Mutations in a minibinder against a RelE-family toxin

The target is the RelE-family toxin component of a bacterial toxin-antitoxin system.

Target sequence: MNYEVRLTSEAVKTLDRMDSKPEKHTCSRLHELSDDPLDPRLSKPLTDMEGLRSSRVGGWRILYTIDNSANAVIVLAVRPRGQAYRYLG

Starting minibinder sequence: QLSEKERAEIVDKAVEEIIKEFFEGKISAQEAAKRIIKVTEEAKKGSGYKFPYDLENRINARRIKELQ

Predicted starting complex, target first:
């Protein structure tokens, strides 16, 4: 399958702050997710946040959901590993 | 009369509010996705707003820069 990956403004800002090498790895992972966003080798569902999946790339996590009606992978955030998912207040 | 940049900023703020509500637990990931898609699709219909959140556009921009 091939999904359109849509990056939120927050995700784009995070990618812009990364060094070139982790950014390339993150974009490569996003491309893999566009082909199979449910692949358990690439990501896992987060049981306490229904509909959200997390994919680990080095020191970062891609937090995304899938909208099958729009055939899209919606990236809600890209966060450092170890950061809480629900609220950062 | 709003410029393309000003329209993009309005869309960005709307998306940020949706994500905030999601992380605060007020809406589901599916509802957040639905709202984000709606806001960004409406912006596309207007004045030729290009979707800055598209992975292909970001990858292509980097490839062009690397070739120069």
């Amino acid at each position: 399958m091939n999904y359109e990956v849509r990056l939120t403004s927050e995700a784009v800002k995070t990618l812009d702050r990364m060094d070139s090498k982790p950014e390339k790895h993150t974009c490569s992972r996003l491309h893999e997710l566009s082909d199979d966003p449910l692949d358990p080798r690439l990501s896992k569902p987060l049981t306490d946040m229904e509909g959200l999946r997390s994919s680990r790339v080095g020191g970062w996590r891609i937090l995304y959901t899938i909208d099958n009606s729009a055939n899209a992978v919606i990236v809600l955030a890209v966060r450092p590993r170890g950061q809480a998912y629900r609220y950062l207040g | 009369q709003l410029s393309e940049k000003e329209r993009a900023e309005i869309v960005d703020k709307a998306v940020e509010e949706i994500i905030k509500e999601f992380f605060e637990g007020k809406i589901s990931a599916q509802e957040a996705a639905k709202r984000i898609i709606k806001v960004t699709e409406e912006a596309k219909k207007g004045s030729g707003y290009k979707f800055p959140y598209d992975l292909e556009n970001r990858i292509n921009a980097r490839r062009i820069k690397e070739l120069q």

Everything said here about structures and binding comes from computational prediction rather than measurement.

1. The first candidate carries F23K, in the binder's first helix, where Phe23 rests against the target's Met49, Leu63, Ala77, Tyr85 and Arg86. Given this mutation, the binder is predicted to bind worse than the parent, meaning the best design so far, here the starting one. The variant cannot be placed reliably on the target. Presumably a flexible, charged lysine is a poor substitute for a ring in this largely nonpolar patch.

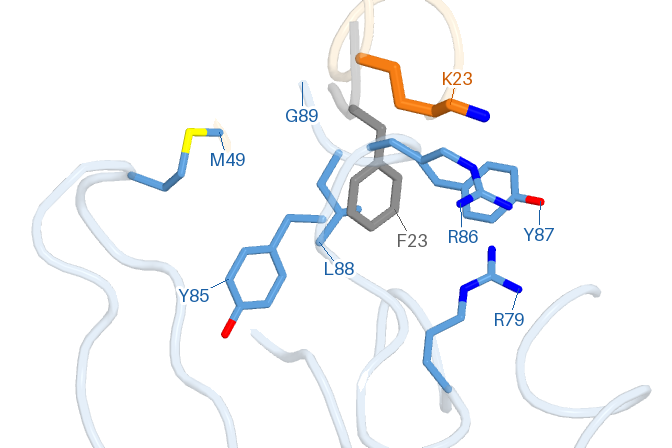
F23K with target residues including Met49, Tyr85 and Arg86; in all close-ups the old side chain is gray, the new one orange and the target's residues blue. Each close-up shows one of several predicted models, with close polar atoms joined by dashes; the text counts only contacts that most of the models share.

2. D12L changes a first-helix aspartate that lies against the target's Ser9. In this variant, the predicted interaction is weakened. No dependable binding geometry emerges, so contacts cannot explain the loss, though a polar side chain may simply suit the serine's surroundings better.

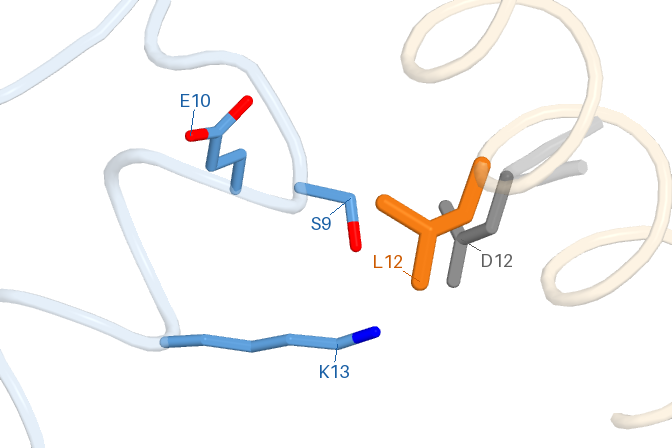
D12L, laid onto the parent's pose, with target Ser9, Glu10 and Lys13.

3. A29H puts a ring into the second helix, where Ala29 touches the target's Gly51 and Thr65. For this binder, the mutation is predicted to hinder binding. The complex becomes uncertain, but an alanine against a glycine suggests a close approach, probably too close for histidine.

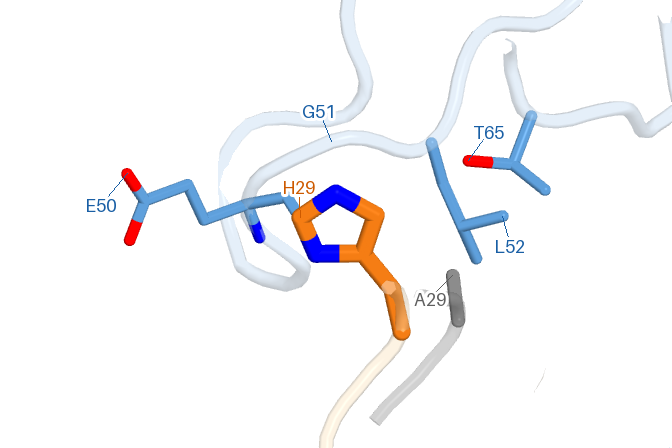
A29H beside target Glu50, Gly51, Leu52 and Thr65.

4. F23W enlarges the ring that meets the target's Met49, Leu63, Ala77, Tyr85 and Arg86. With tryptophan here, the binder is expected to bind about as well as before, and the parent stays. Trp23 keeps Leu63, Tyr85 and Arg86 but leaves Met49 and Ala77, while binder Glu66 loses its salt bridge to target Lys24. The patch seems to accept another aromatic without rewarding the extra bulk.

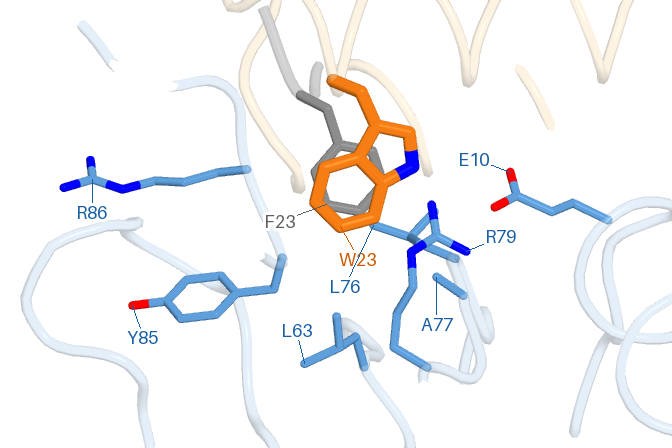
F23W among target residues including Leu63, Ala77, Tyr85 and Arg86.

5. A33G removes a second-helix methyl group that sits on the target's Ile74. In this variant, the modelled interaction is strengthened, and it becomes the parent. Gly33 only grazes target Thr65 and Ile74, but binder Ile36 now reaches Ile74 and binder Gln30 meets target Gly51, while binder Ala29 leaves Thr65. Glycine usually costs helix stability, so I suspect the extra room repays that cost by letting the helix settle more favorably.

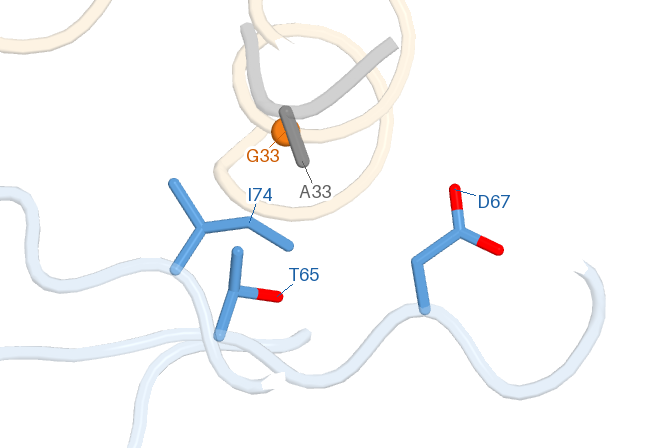
A33G opposite target Thr65, Asp67 and Ile74.

6. I36N replaces the second-helix isoleucine that now leans on target Ile74. The mutation is predicted to hinder binding severely. There is no trustworthy pose to inspect, but a polar amide would be costly to bury against a hydrocarbon side chain that offers no hydrogen bond in return.

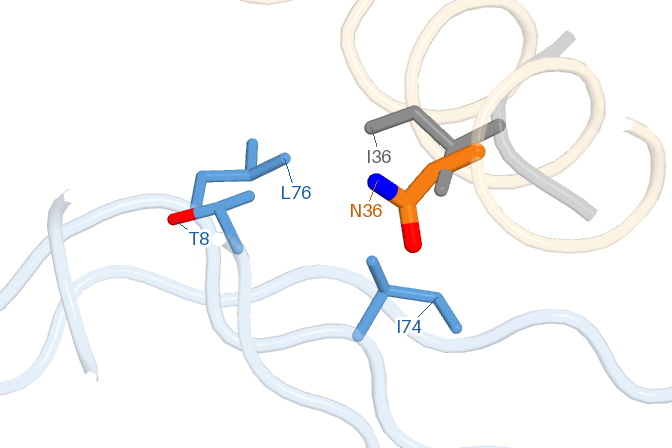
I36N with target Thr8, Ile74 and Leu76.

7. G33K introduces a long, charged side chain where the parent's glycine just brushes target Thr65 and Ile74. Given this mutation, the binder is expected to bind far worse. Its position on the target is no longer well defined. Since even alanine fares worse than glycine, lack of room is the simplest reading.

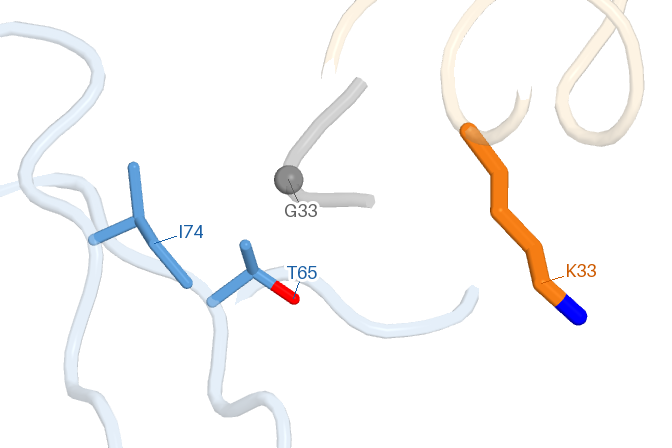
G33K, laid onto the parent's pose, with target Thr65 and Ile74.

8. Y53F takes the hydroxyl off Tyr53, in the loop before the binder's third helix, where it contacts target Leu7, Ser9 and Val12. The computed interaction is preserved in this variant, and the parent is unchanged. Phe53 keeps Leu7 and Val12 and trades Ser9 for target Leu15, while binder Phe51 also reaches Leu7. The hydroxyl looks dispensable in this setting.

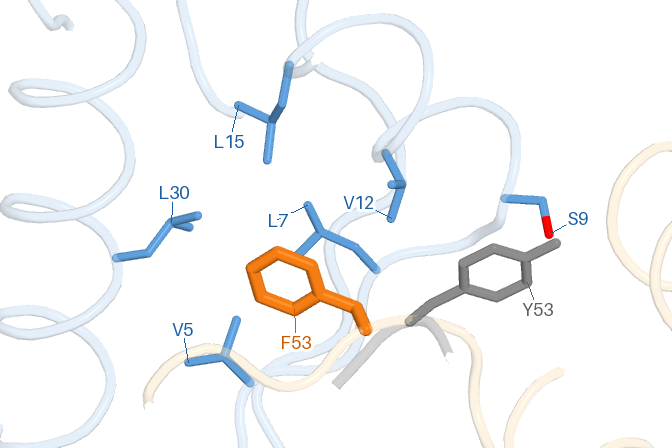
Y53F near target residues including Leu7, Ser9, Val12 and Leu15.

9. I59L reshapes a third-helix side chain that touches target Cys27 and His31. For this binder, the mutation is expected to be neutral, and it is not carried forward. Leu59 keeps only Cys27; binder Tyr53 gains a backbone hydrogen bond to target Leu7 but loses touch with target Val12. These small exchanges may roughly cancel.

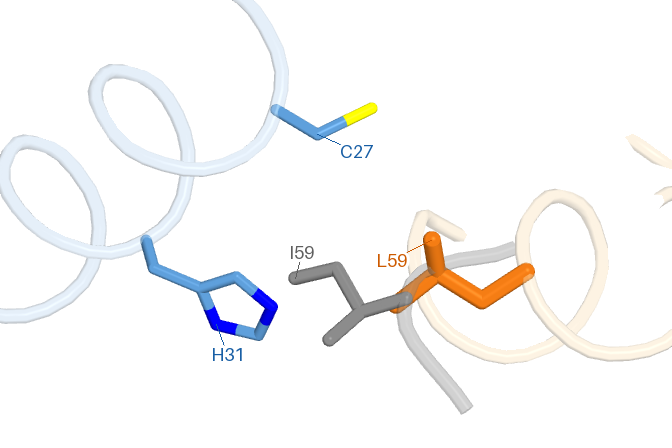
I59L facing target Cys27 and His31.

10. A29V adds branching at Ala29, which in the current parent nestles against target Gly51 and Leu52. With valine here, the binder is predicted to bind much worse. Val29 contacts Gly51 and target Thr65, and binder Gln30 comes off Gly51. New contacts from binder Phe23 to target Tyr87, and from binder Tyr53 to the backbone of target Leu7, do not compensate. As with histidine, added bulk probably disturbs the seating of the helix.

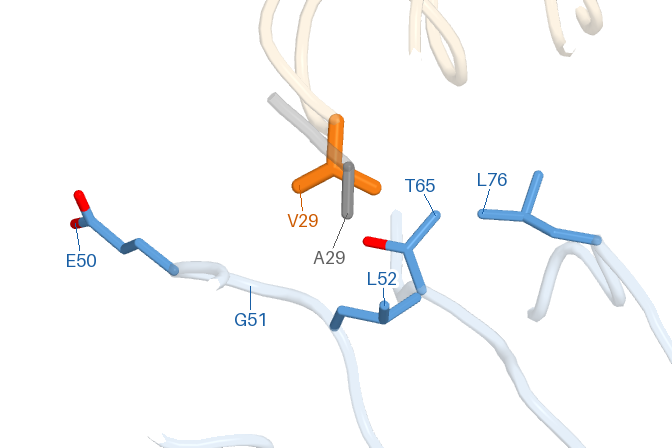
A29V with target residues including Gly51, Leu52 and Thr65.

11. I19T makes a first-helix residue smaller and more polar where it lies on target Leu76. In this variant, the predicted interaction is stronger, so I19T joins A33G in the parent. Thr19 only skims target Thr8, Glu10 and Leu76. Elsewhere, binder Asp12 gains a backbone hydrogen bond with target Ser9, binder Glu16 forms a salt bridge with target Lys13, and binder Ile37 exchanges target Asp67 for Arg6. Binder Gln30 and Tyr53 leave target Gly51 and Val12, respectively. The benefit appears indirect, perhaps a resettling of the first helix.

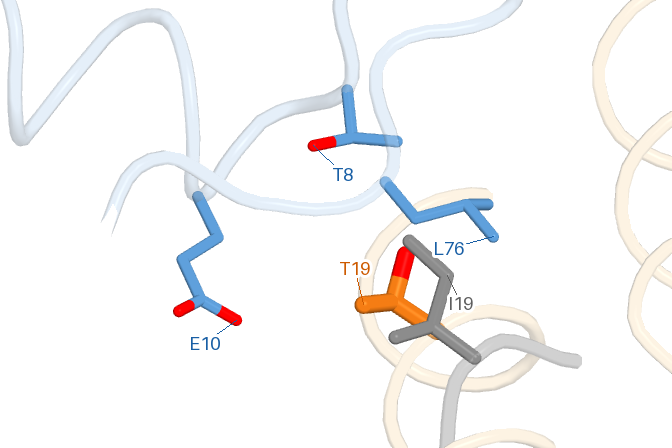
I19T alongside target Thr8, Glu10 and Leu76.

12. A29M places a long, flexible side chain where the binder's alanine meets target Gly51 and Leu52. The mutation is computed to hinder binding greatly, and no reliable complex results. Histidine, valine and methionine differ in chemistry but are all larger than alanine, which points to a size limit.

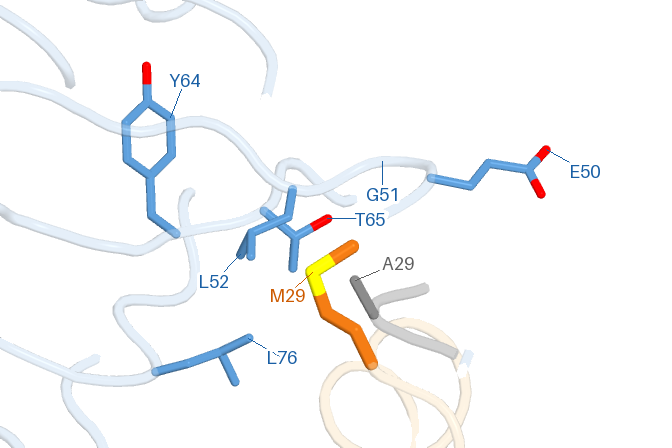
A29M amid target residues including Gly51, Leu52, Tyr64 and Thr65.

13. L55E brings a charge into the third helix, where Leu55 sits against target Val5, Cys27 and Leu30 and shares a backbone hydrogen bond with Val5. Given glutamate here, the binder is expected to bind far worse. Glu55 gives up all of these contacts and touches target His31 instead. The binder's first helix also loses interactions with target Ser9, Lys13 and Leu63. A carboxylate probably cannot occupy the leucine's hydrophobic site, and the disturbance seems to spread.

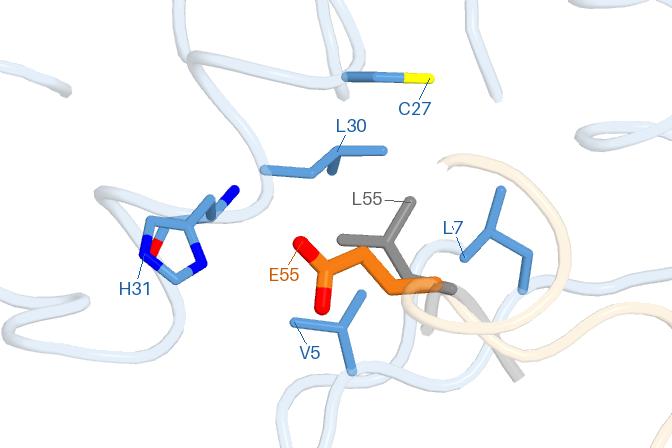
L55E with target Val5, Leu7, Cys27, Leu30 and His31.

14. E24P alters a first-helix glutamate that has no consistent contact with the target. The modelled interaction is weakened in this variant. Pro24 lightly touches target Arg86, while binder Phe23 loses target Leu63 and binder Ala29 loses target Gly51. Proline lacks the amide hydrogen a helix relies on, and may distort the backbone that positions these neighbors.

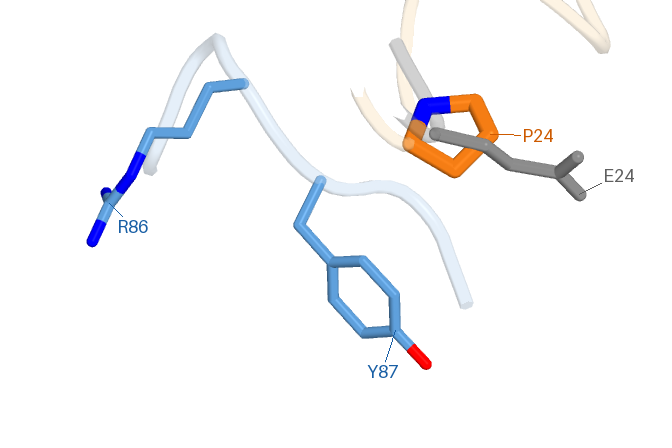
E24P next to target Arg86 and Tyr87.

15. Y53H changes the loop tyrosine, which now lies along target Leu7 and Thr8 and pairs its backbone with that of Leu7. For this binder, the mutation is predicted to be neutral, and tyrosine stays. His53 retains the pairing, donates or accepts a further hydrogen bond at the Leu7 backbone and shifts its packing to target Ser9; binder Ala29 loses target Gly51. Taken with Y53F, this suggests that the exact ring matters little.

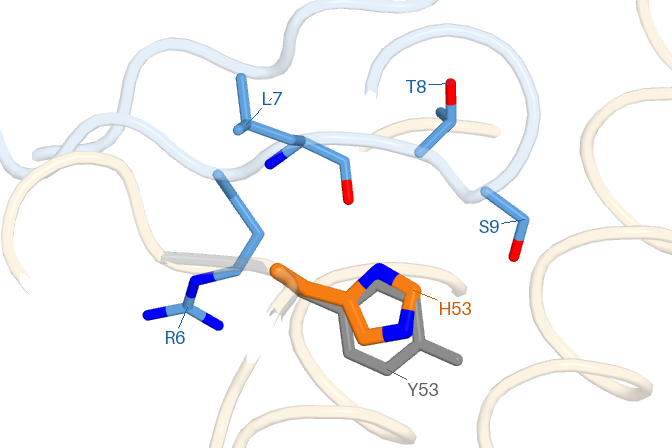
Y53H along target Arg6, Leu7, Thr8 and Ser9.

16. R58Y replaces a third-helix arginine that forms salt bridges with target Asp16 and Glu23, rests on target Leu15 and hydrogen-bonds to its backbone. With tyrosine here, the binder is predicted to bind better, and this candidate becomes the parent. Tyr58 keeps the Leu15 interactions, hydrogen-bonds to Glu23 and adds packing against target Leu7, Val12 and Cys27. Binder Tyr53 gains a hydrogen bond to target Ser9, binder Leu55 swaps Cys27 for target His31, and binder Glu66 loses its salt bridge to target Lys24. Covering nonpolar surface while retaining hydrogen bonds plausibly outweighs the lost charge pairs.

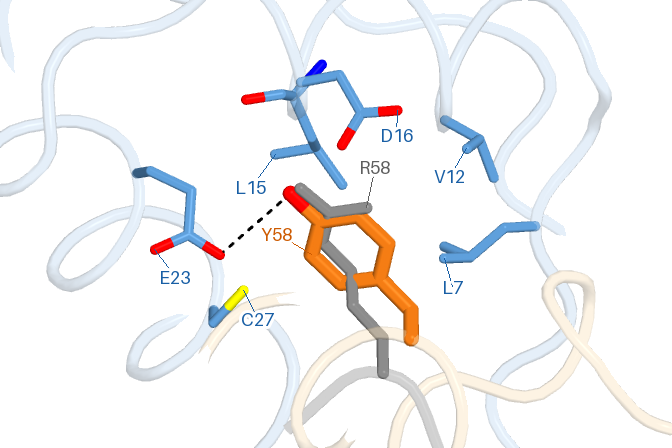
R58Y with target Leu7, Val12, Leu15, Asp16, Glu23 and Cys27.

17. I36Y puts an aromatic ring where the binder's isoleucine meets target Ile74. In this variant, the predicted interaction is greatly weakened. Tyr36 finds no lasting contact, binder Ala29 leaves target Gly51, and binder Phe23 loses both target Leu63 and a backbone hydrogen bond to target Tyr87. With asparagine also disfavored, the site seems to need both the shape and the hydrophobicity of isoleucine.

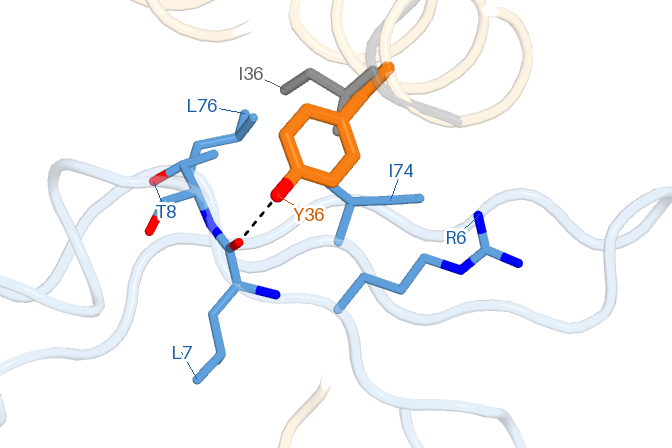
I36Y near target residues including Arg6, Thr8, Ile74 and Leu76.

The best design is candidate 16, I19T/A33G/R58Y, which is predicted to bind far better than the starting design, with a confidently modelled interface.

Final sequence: QLSEKERAEIVDKAVEEITKEFFEGKISAQEAGKRIIKVTEEAKKGSGYKFPYDLENYINARRIKELQ

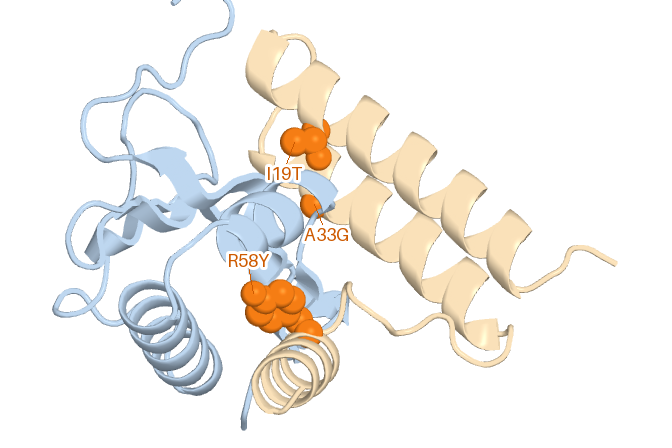
The whole final complex, with the target pale blue, the binder pale orange and the I19T/A33G/R58Y positions as orange spheres.

For this target, the predictions favor well-fitted hydrophobic anchors on all three binder helices. Position 23 wants an aromatic ring against the patch around target Leu63, position 36 an isoleucine on target Ile74, and position 55 a leucine against target Val5 and Leu30. At 58, tyrosine is favored over arginine, apparently because it combines nonpolar packing with hydrogen bonds. The backbones of binder residues 53 and 55 pair with the target strand at Leu7 and Val5, and position 53 accepts tyrosine, phenylalanine or histidine.

Around these anchors, the predictions favor small binder residues: threonine at 19, alanine at 29 and glycine at 33, which probably give their neighbors room to engage. They argue against bulk at 29 or 33, charge at 23 or 55, a polar or oversized residue at 36, leucine in place of Asp12, and proline at 24.